# Editing a nanobody against an archaeal NifU-domain protein

This site mixes hydrophobic helix surfaces with polar side chains and exposed loop backbone. A binder must cover the greasy parts while replacing the hydrogen bonds that buried polar groups would otherwise make with water.

The target is an archaeal NIF system FeS cluster assembly NifU C-terminal domain-containing protein: MTSIDRQTVLDSVGPVQAILDAHDGVVNVMDTSGGVISISLEGGCTGCSSTPMTAMQIYYSLMKLDQVNDVIFVNGELPAYMRSFINEKLGIER

The starting nanobody is: QVQLVESGGGLVQAGGSLRLSCVVSGSYSSTAIMGWYRQAPGKQRELVAAIYSTGITYYVDSVKGRFTISKDNAKKTVYLQMNSLKPEDTADYFCNLDDVFDYDLDVWGQGTQVTVSS

Computed backbone of the complex, before any changes:
Amino acid sequence: MTSIDRQTVLDSVGPVQAILDAHDGVVNVMDTSGGVISISLEGGCTGCSSTPMTAMQIYYSLMKLDQVNDVIFVNGELPAYMRSFINEKLGIER
Amino acid sequence: QVQLVESGGGLVQAGGSLRLSCVVSGSYSSTAIMGWYRQAPGKQRELVAAIYSTGITYYVDSVKGRFTISKDNAKKTVYLQMNSLKPEDTADYFCNLDDVFDYDLDVWGQGTQVTVSS
Repeated sequence: MTSIDRQTVLDSVGPVQAILDAHDGVVNVMDTSGGVISISLEGGCTGCSSTPMTAMQIYYSLMKLDQVNDVIFVNGELPAYMRSFINEKLGIER
Repeated sequence: QVQLVESGGGLVQAGGSLRLSCVVSGSYSSTAIMGWYRQAPGKQRELVAAIYSTGITYYVDSVKGRFTISKDNAKKTVYLQMNSLKPEDTADYFCNLDDVFDYDLDVWGQGTQVTVSS
């Protein structure tokens, strides 16, 4: 079992989150074919460290659902190590 | 121990509005995710709207522009304002509180029924 340290994930997003309390960011669903949800995050602070926190939470909230096969962030907003952390928590082999 | 109680469901005509409330008892982290899910008879549960710890909101396409999720941290309450309701919005609506960083937090309310008649 590969264990992704929770504190490492929190450290990746925590300090910048305190600076960027409110975002005007918009979640755009680009495609949902075959249970694969393609997402783009727009507006606000694109590319800042709160973007990975948002992407991680979106991924988690959707991947919990049996009919959702994958969630893809088209601009790379979800780092691979965060995706792996969530997959491990949800028991998803990918 | 965290508990969620939904209210505000009911029978409404198409084009009408309802506001669902979800009161949270207990404590939760600032990284918690609050969401509204719905399940119609014979269908799989779907995420309708979520409000993330960053303040960003998600809406499923079929409700975008009609539904608004919000929260009142002082009252520990999550709302779903549902406008321009359609018969296809008929479902049991469930509030959910979860957290990526808490293995034991994935709490659901008992649900509140919304029925939209033509």

Every structure and effect on binding here comes from computation, not measurement. Numbering is sequential along each chain, not by antibody convention. Each candidate edits the parent, the best nanobody so far, and only improvements carry forward.

## T57K

Problem: Tag the predicted binding of T57K: better, worse or tie.

Solution: Better, so it becomes the parent. At this CDR2 position, threonine and lysine both merely graze target V27, so the contacts leave the gain unexplained.

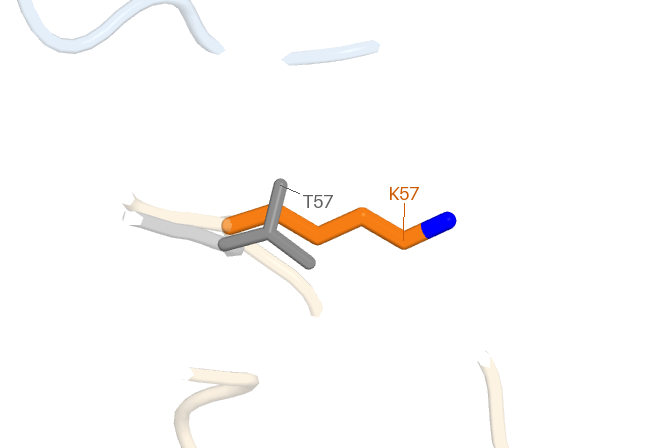
T57K, old side chain gray and new orange; target residues, blue in close-ups, are too distant to draw here. These views use one predicted model apiece and draw its polar contacts as dashes; the text goes by what most predictions agree on, which may be fewer bonds.

## Y103P

Problem: Is Y103P expected to enhance or reduce affinity?

Solution: A large reduction is expected. Y103 in CDR3 rests against target K89, while the proline candidate cannot be placed reliably. Proline removes the aromatic surface and restricts the backbone, and either could be responsible.

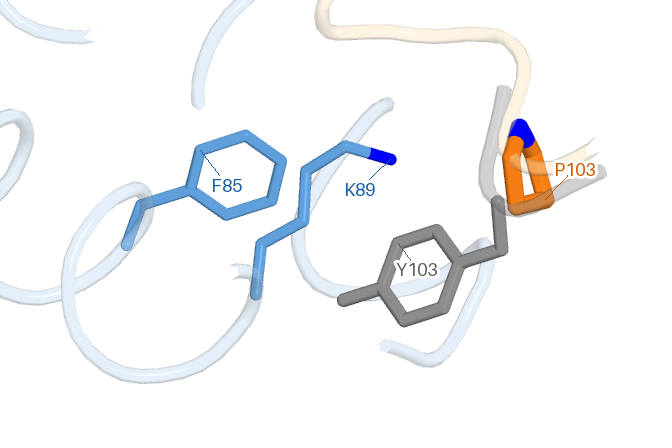
Y103P with target F85 and K89.

## I56M

Problem: Does I56M make the modelled association less stable?

Solution: No, it becomes far more stable, and I56M joins T57K in the parent. In CDR2, isoleucine touches target G25 and T54, while methionine also reaches H23 and V26. Binder S53 and T54 gain backbone hydrogen bonds with target D21 and A22, respectively, and binder S30 meets target L20, although binder V100 leaves target M56. The flexible, unbranched side chain may let CDR2 settle against the target loop.

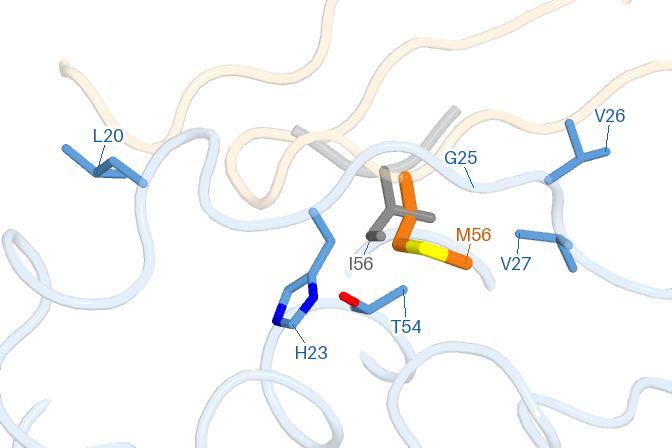
I56M with target H23, G25, V26 and T54.

## F101R

Problem: Is predicted binding preserved, improved or reduced following F101R?

Solution: Greatly reduced. F101 in CDR3 nestles among target R6, V9, L10, M53, M56 and F85, with a backbone hydrogen bond to R6. Arginine retains only the L10 contact, its charge probably being ill suited to this largely hydrophobic pocket.

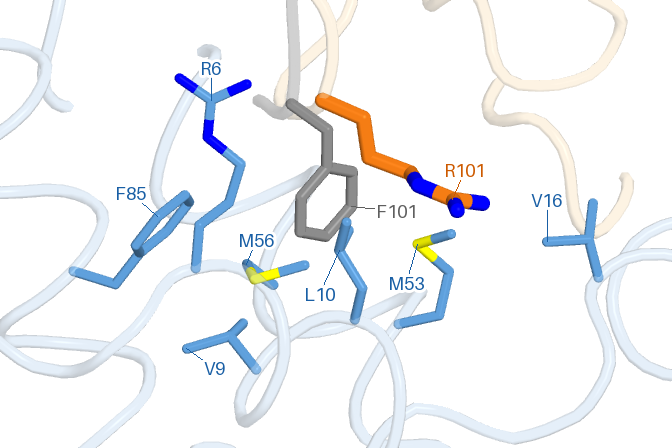
F101R with target R6, V9, L10, M53, M56 and F85.

## T54K

Problem: Is T54K predicted to be better, worse or tied?

Solution: Far worse. Binder T54 in CDR2 hydrogen-bonds to the target's own T54, touches target S50 and M53, and pairs with the backbone of target A22 and H23. Lysine holds no lasting contact, suggesting that a long, charged chain does not fit.

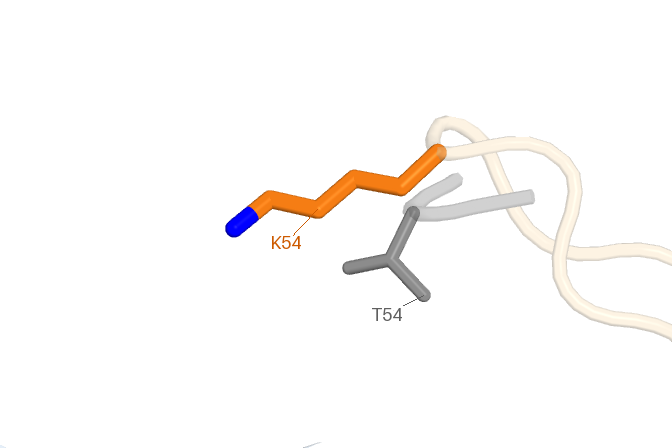
T54K, with the parent laid onto the new pose and no target residue near enough to draw.

## D102W

Problem: Should D102W be affinity-enhancing or affinity-reducing?

Solution: It is expected to be neither, and the parent stays. Tryptophan keeps this CDR3 position's backbone hydrogen bond to target K89 and adds contact with target R6. The aspartate's charge therefore seems dispensable.

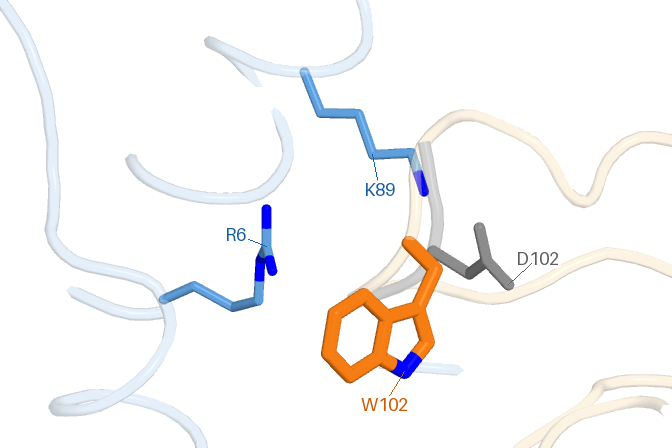
D102W with target R6 and K89.

## F101I

Problem: Does F101I destabilize the modelled complex?

Solution: Yes, severely. Isoleucine keeps the backbone bond to target R6, but its packing shrinks to target L10 and M56. CDR2 also loses backbone bonds to target D21 and A22. Taken with F101R, this suggests that the pocket needs the ring's size and shape as well as hydrophobicity.

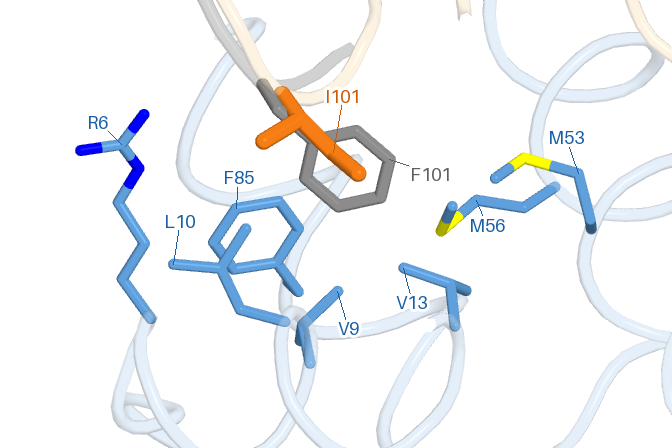
F101I with target R6, V9, L10, M53, M56 and F85.

## T54V

Problem: Does T54V preserve, improve or reduce predicted binding?

Solution: It reduces it. Valine replaces threonine's hydroxyl with a methyl. Backbone pairing with target A22 and H23 survives, but the hydrogen bond to target T54 and contact with target M53 disappear. Similar shape is apparently not enough.

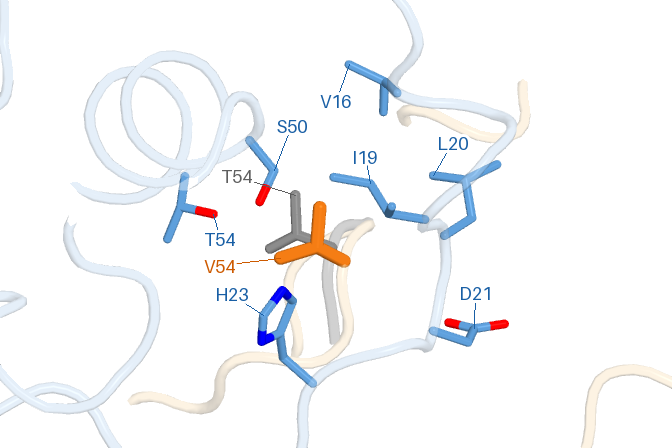
T54V with target H23, S50 and T54.

## D102Y

Problem: Label the prediction for D102Y: better, worse or tie.

Solution: Far worse. Tyrosine only brushes target R6 and loses the backbone bond to target K89, while CDR2 loses its backbone bonds to target D21 and A22. Since tryptophan is tolerated, neither bulk nor lost charge explains this alone. A shifted backbone may.

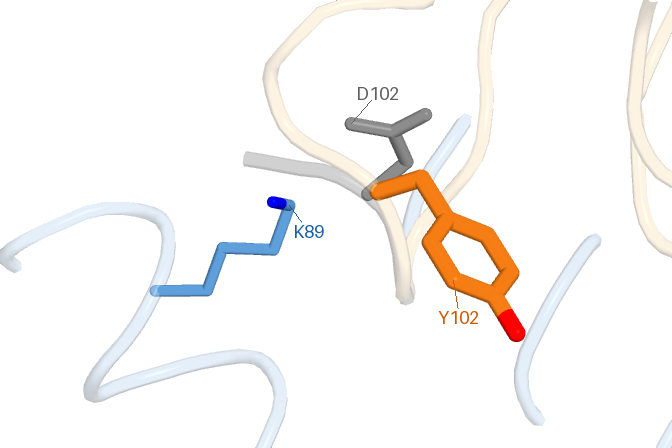
D102Y with target K89.

## Y58R

Problem: Is Y58R expected to raise or lower affinity?

Solution: It is expected to lower it sharply. Y58 in CDR2 lies against target V29 and L62, a nonpolar patch that plausibly suits a ring better than a charge. The arginine candidate has no dependable placement, so its contacts are unknown.

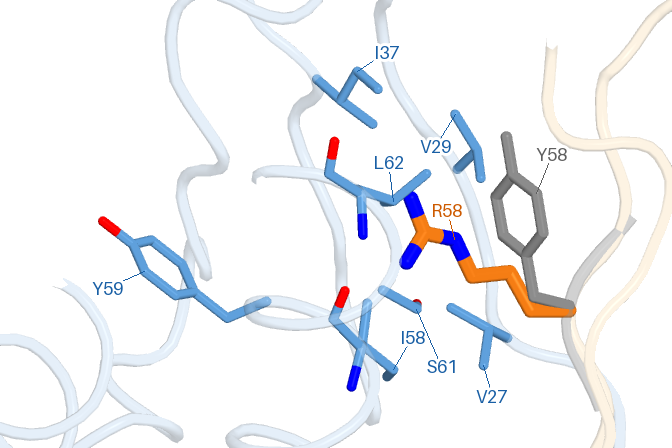
Y58R laid onto the parent's pose, with target V27, V29, I58 and L62.

## T54N

Problem: Is the computed association less stable with T54N?

Solution: Yes, it is less stable. Asparagine still hydrogen-bonds to target T54 and the H23 backbone, but loses the bond to target A22 and packing against target S50 and M53. Threonine seems to combine compact shape and polarity in a way that lysine, valine and asparagine do not.

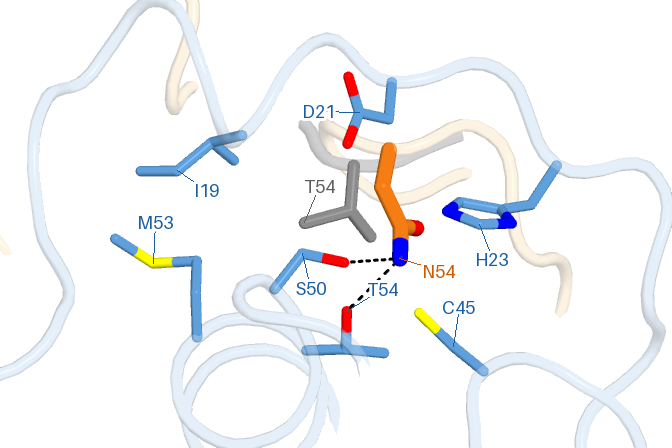
T54N with target H23, S50, M53 and T54.

## S30L

Problem: After S30L, is predicted binding preserved, improved or reduced?

Solution: Preserved, and the parent keeps serine. This CDR1 position trades target L20 for Q17, while binder T31 picks up target V16. The exchange appears roughly even.

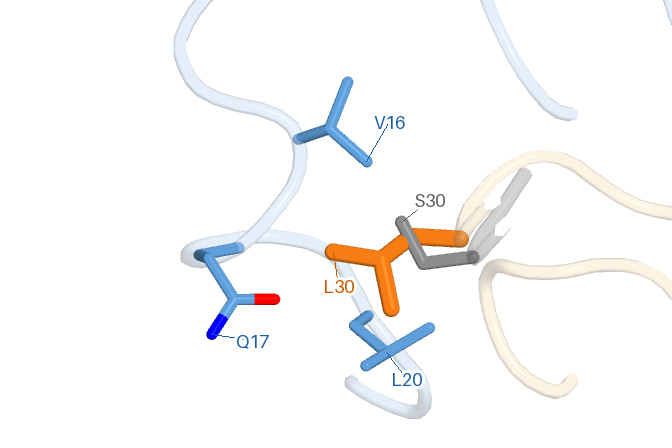
S30L with target V16, Q17 and L20.

## V100Y

Problem: Better, worse or tie: which is predicted for V100Y?

Solution: Far worse. V100 in CDR3 contacts target Q57, Y60 and F85, and its backbone bonds to target K89. Tyrosine adds target M56 and I86 but loses that bond, and CDR2 loses backbone pairing with target D21 and A22. The large ring may gain local contact by displacing the binder elsewhere.

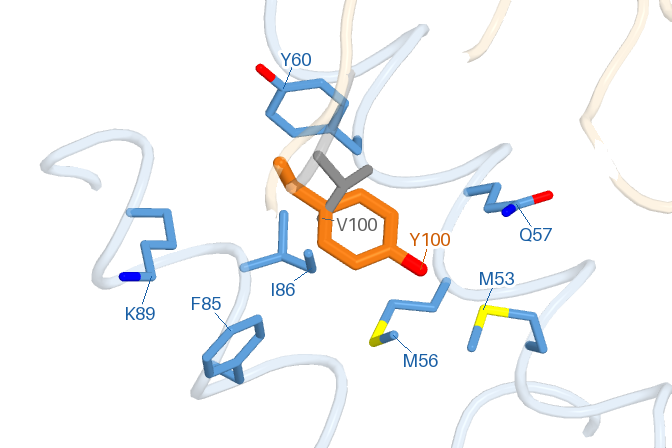
V100Y with target M56, Q57, Y60, F85, I86 and K89.

## I33T

Problem: Is I33T expected to strengthen or weaken affinity?

Solution: Much weaker affinity is expected. I33 in CDR1 leans on target Q57, which the smaller, more polar threonine scarcely reaches. CDR2's backbone bonds to target D21 and A22 vanish, as does binder K71's salt bridge to D21. Isoleucine may brace the neighbouring interface.

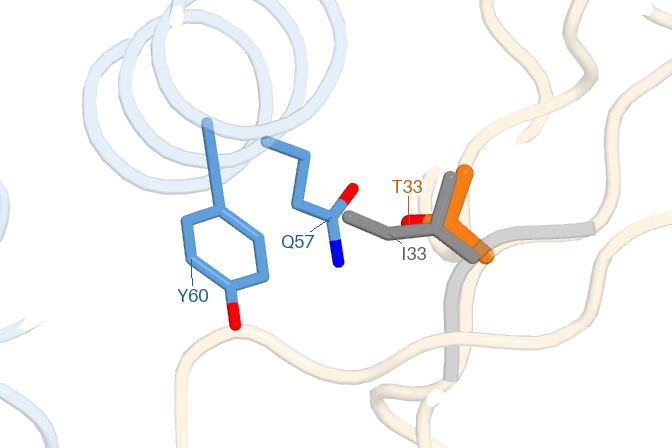
I33T with target Q57 and Y60.

## S53D

Problem: Does S53D loosen the modelled association?

Solution: Yes, greatly. S53 in CDR2 hydrogen-bonds to target Q57 through both side chain and backbone. Aspartate still touches Q57 but keeps only the backbone bond, and CDR2's pairing with target D21, A22 and H23 is lost. A larger, negative group near the acidic target loop is a plausible cause.

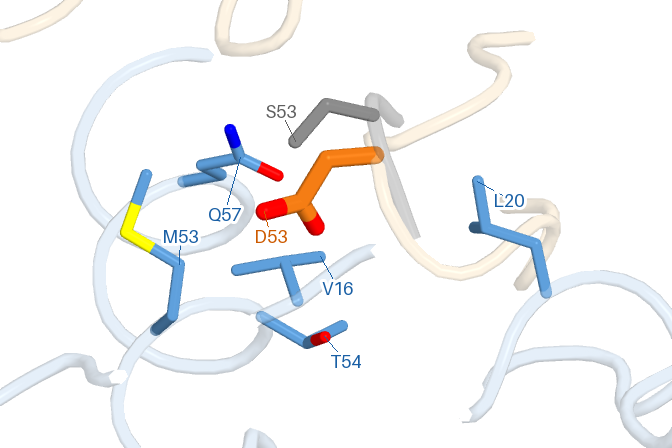
S53D with target L20, M53, T54 and Q57.

## V100L

Problem: Is computed binding preserved, improved or reduced by V100L?

Solution: Preserved, so valine stays. Leucine retains valine's packing partners and adds target M56 and K89, while binder positions 99 and 100 lose their backbone bonds to K89. Extra packing may compensate, which suggests that a lost K89 bond alone does not explain V100Y.

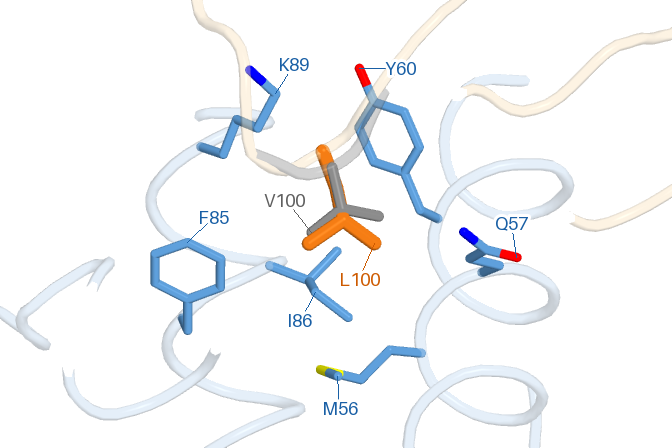
V100L with target M56, Q57, Y60, F85 and K89.

## Y52F

Problem: Tag the prediction for Y52F: better, worse or tie.

Solution: Far worse. Y52 in CDR2 sits against target Q57 and I58 and hydrogen-bonds to target S61. Phenylalanine lacks only the hydroxyl, which points to that bond as important, although the candidate's placement is too uncertain to confirm it.

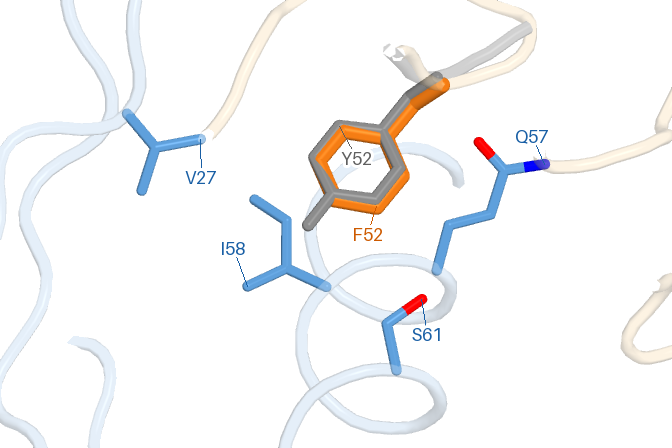
Y52F with target V27, Q57, I58 and S61.

## T57K and I56M together

The best design carries T57K and I56M and is predicted to bind far better than the start: QVQLVESGGGLVQAGGSLRLSCVVSGSYSSTAIMGWYRQAPGKQRELVAAIYSTGMKYYVDSVKGRFTISKDNAKKTVYLQMNSLKPEDTADYFCNLDDVFDYDLDVWGQGTQVTVSS

In its confidently modelled interface, binder K57 forms a salt bridge with target D24 and backbone bonds with target G25 and V27. These contacts are not seen when T57K first enters, so they may depend on I56M.

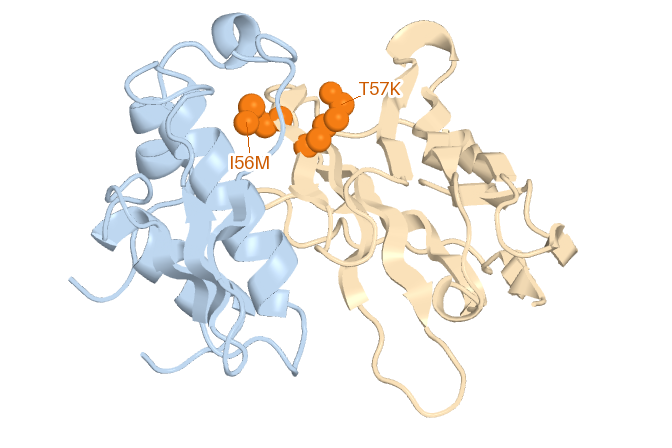
The final complex, target pale blue and binder pale orange, with binder M56 and K57 as orange spheres.

## What this target wants

The predictions favor a CDR2 that pairs its backbone with the target loop from D21 to V27. On the binder, they favor flexible methionine at 56, lysine at 57, small hydroxyl-bearing residues at 53 and 54, and tyrosines at 52 and 58. Binder F101 supplies an aromatic ring for the hydrophobic pocket, I33 gives nonpolar support against target Q57, and Y103 covers target K89.

Binder position 100 accepts aliphatic valine or leucine, while leucine at 30 and tryptophan at 102 are tolerated without predicted gain. The predictions disfavor the charges tried at 53, 54, 58 and 101, hydroxyl loss at 52 or 54, smaller replacements at 33 or 101, tyrosine at 100 or 102, and proline at 103. Added local contact appears to be a poor trade when it costs CDR2 its backbone pairing.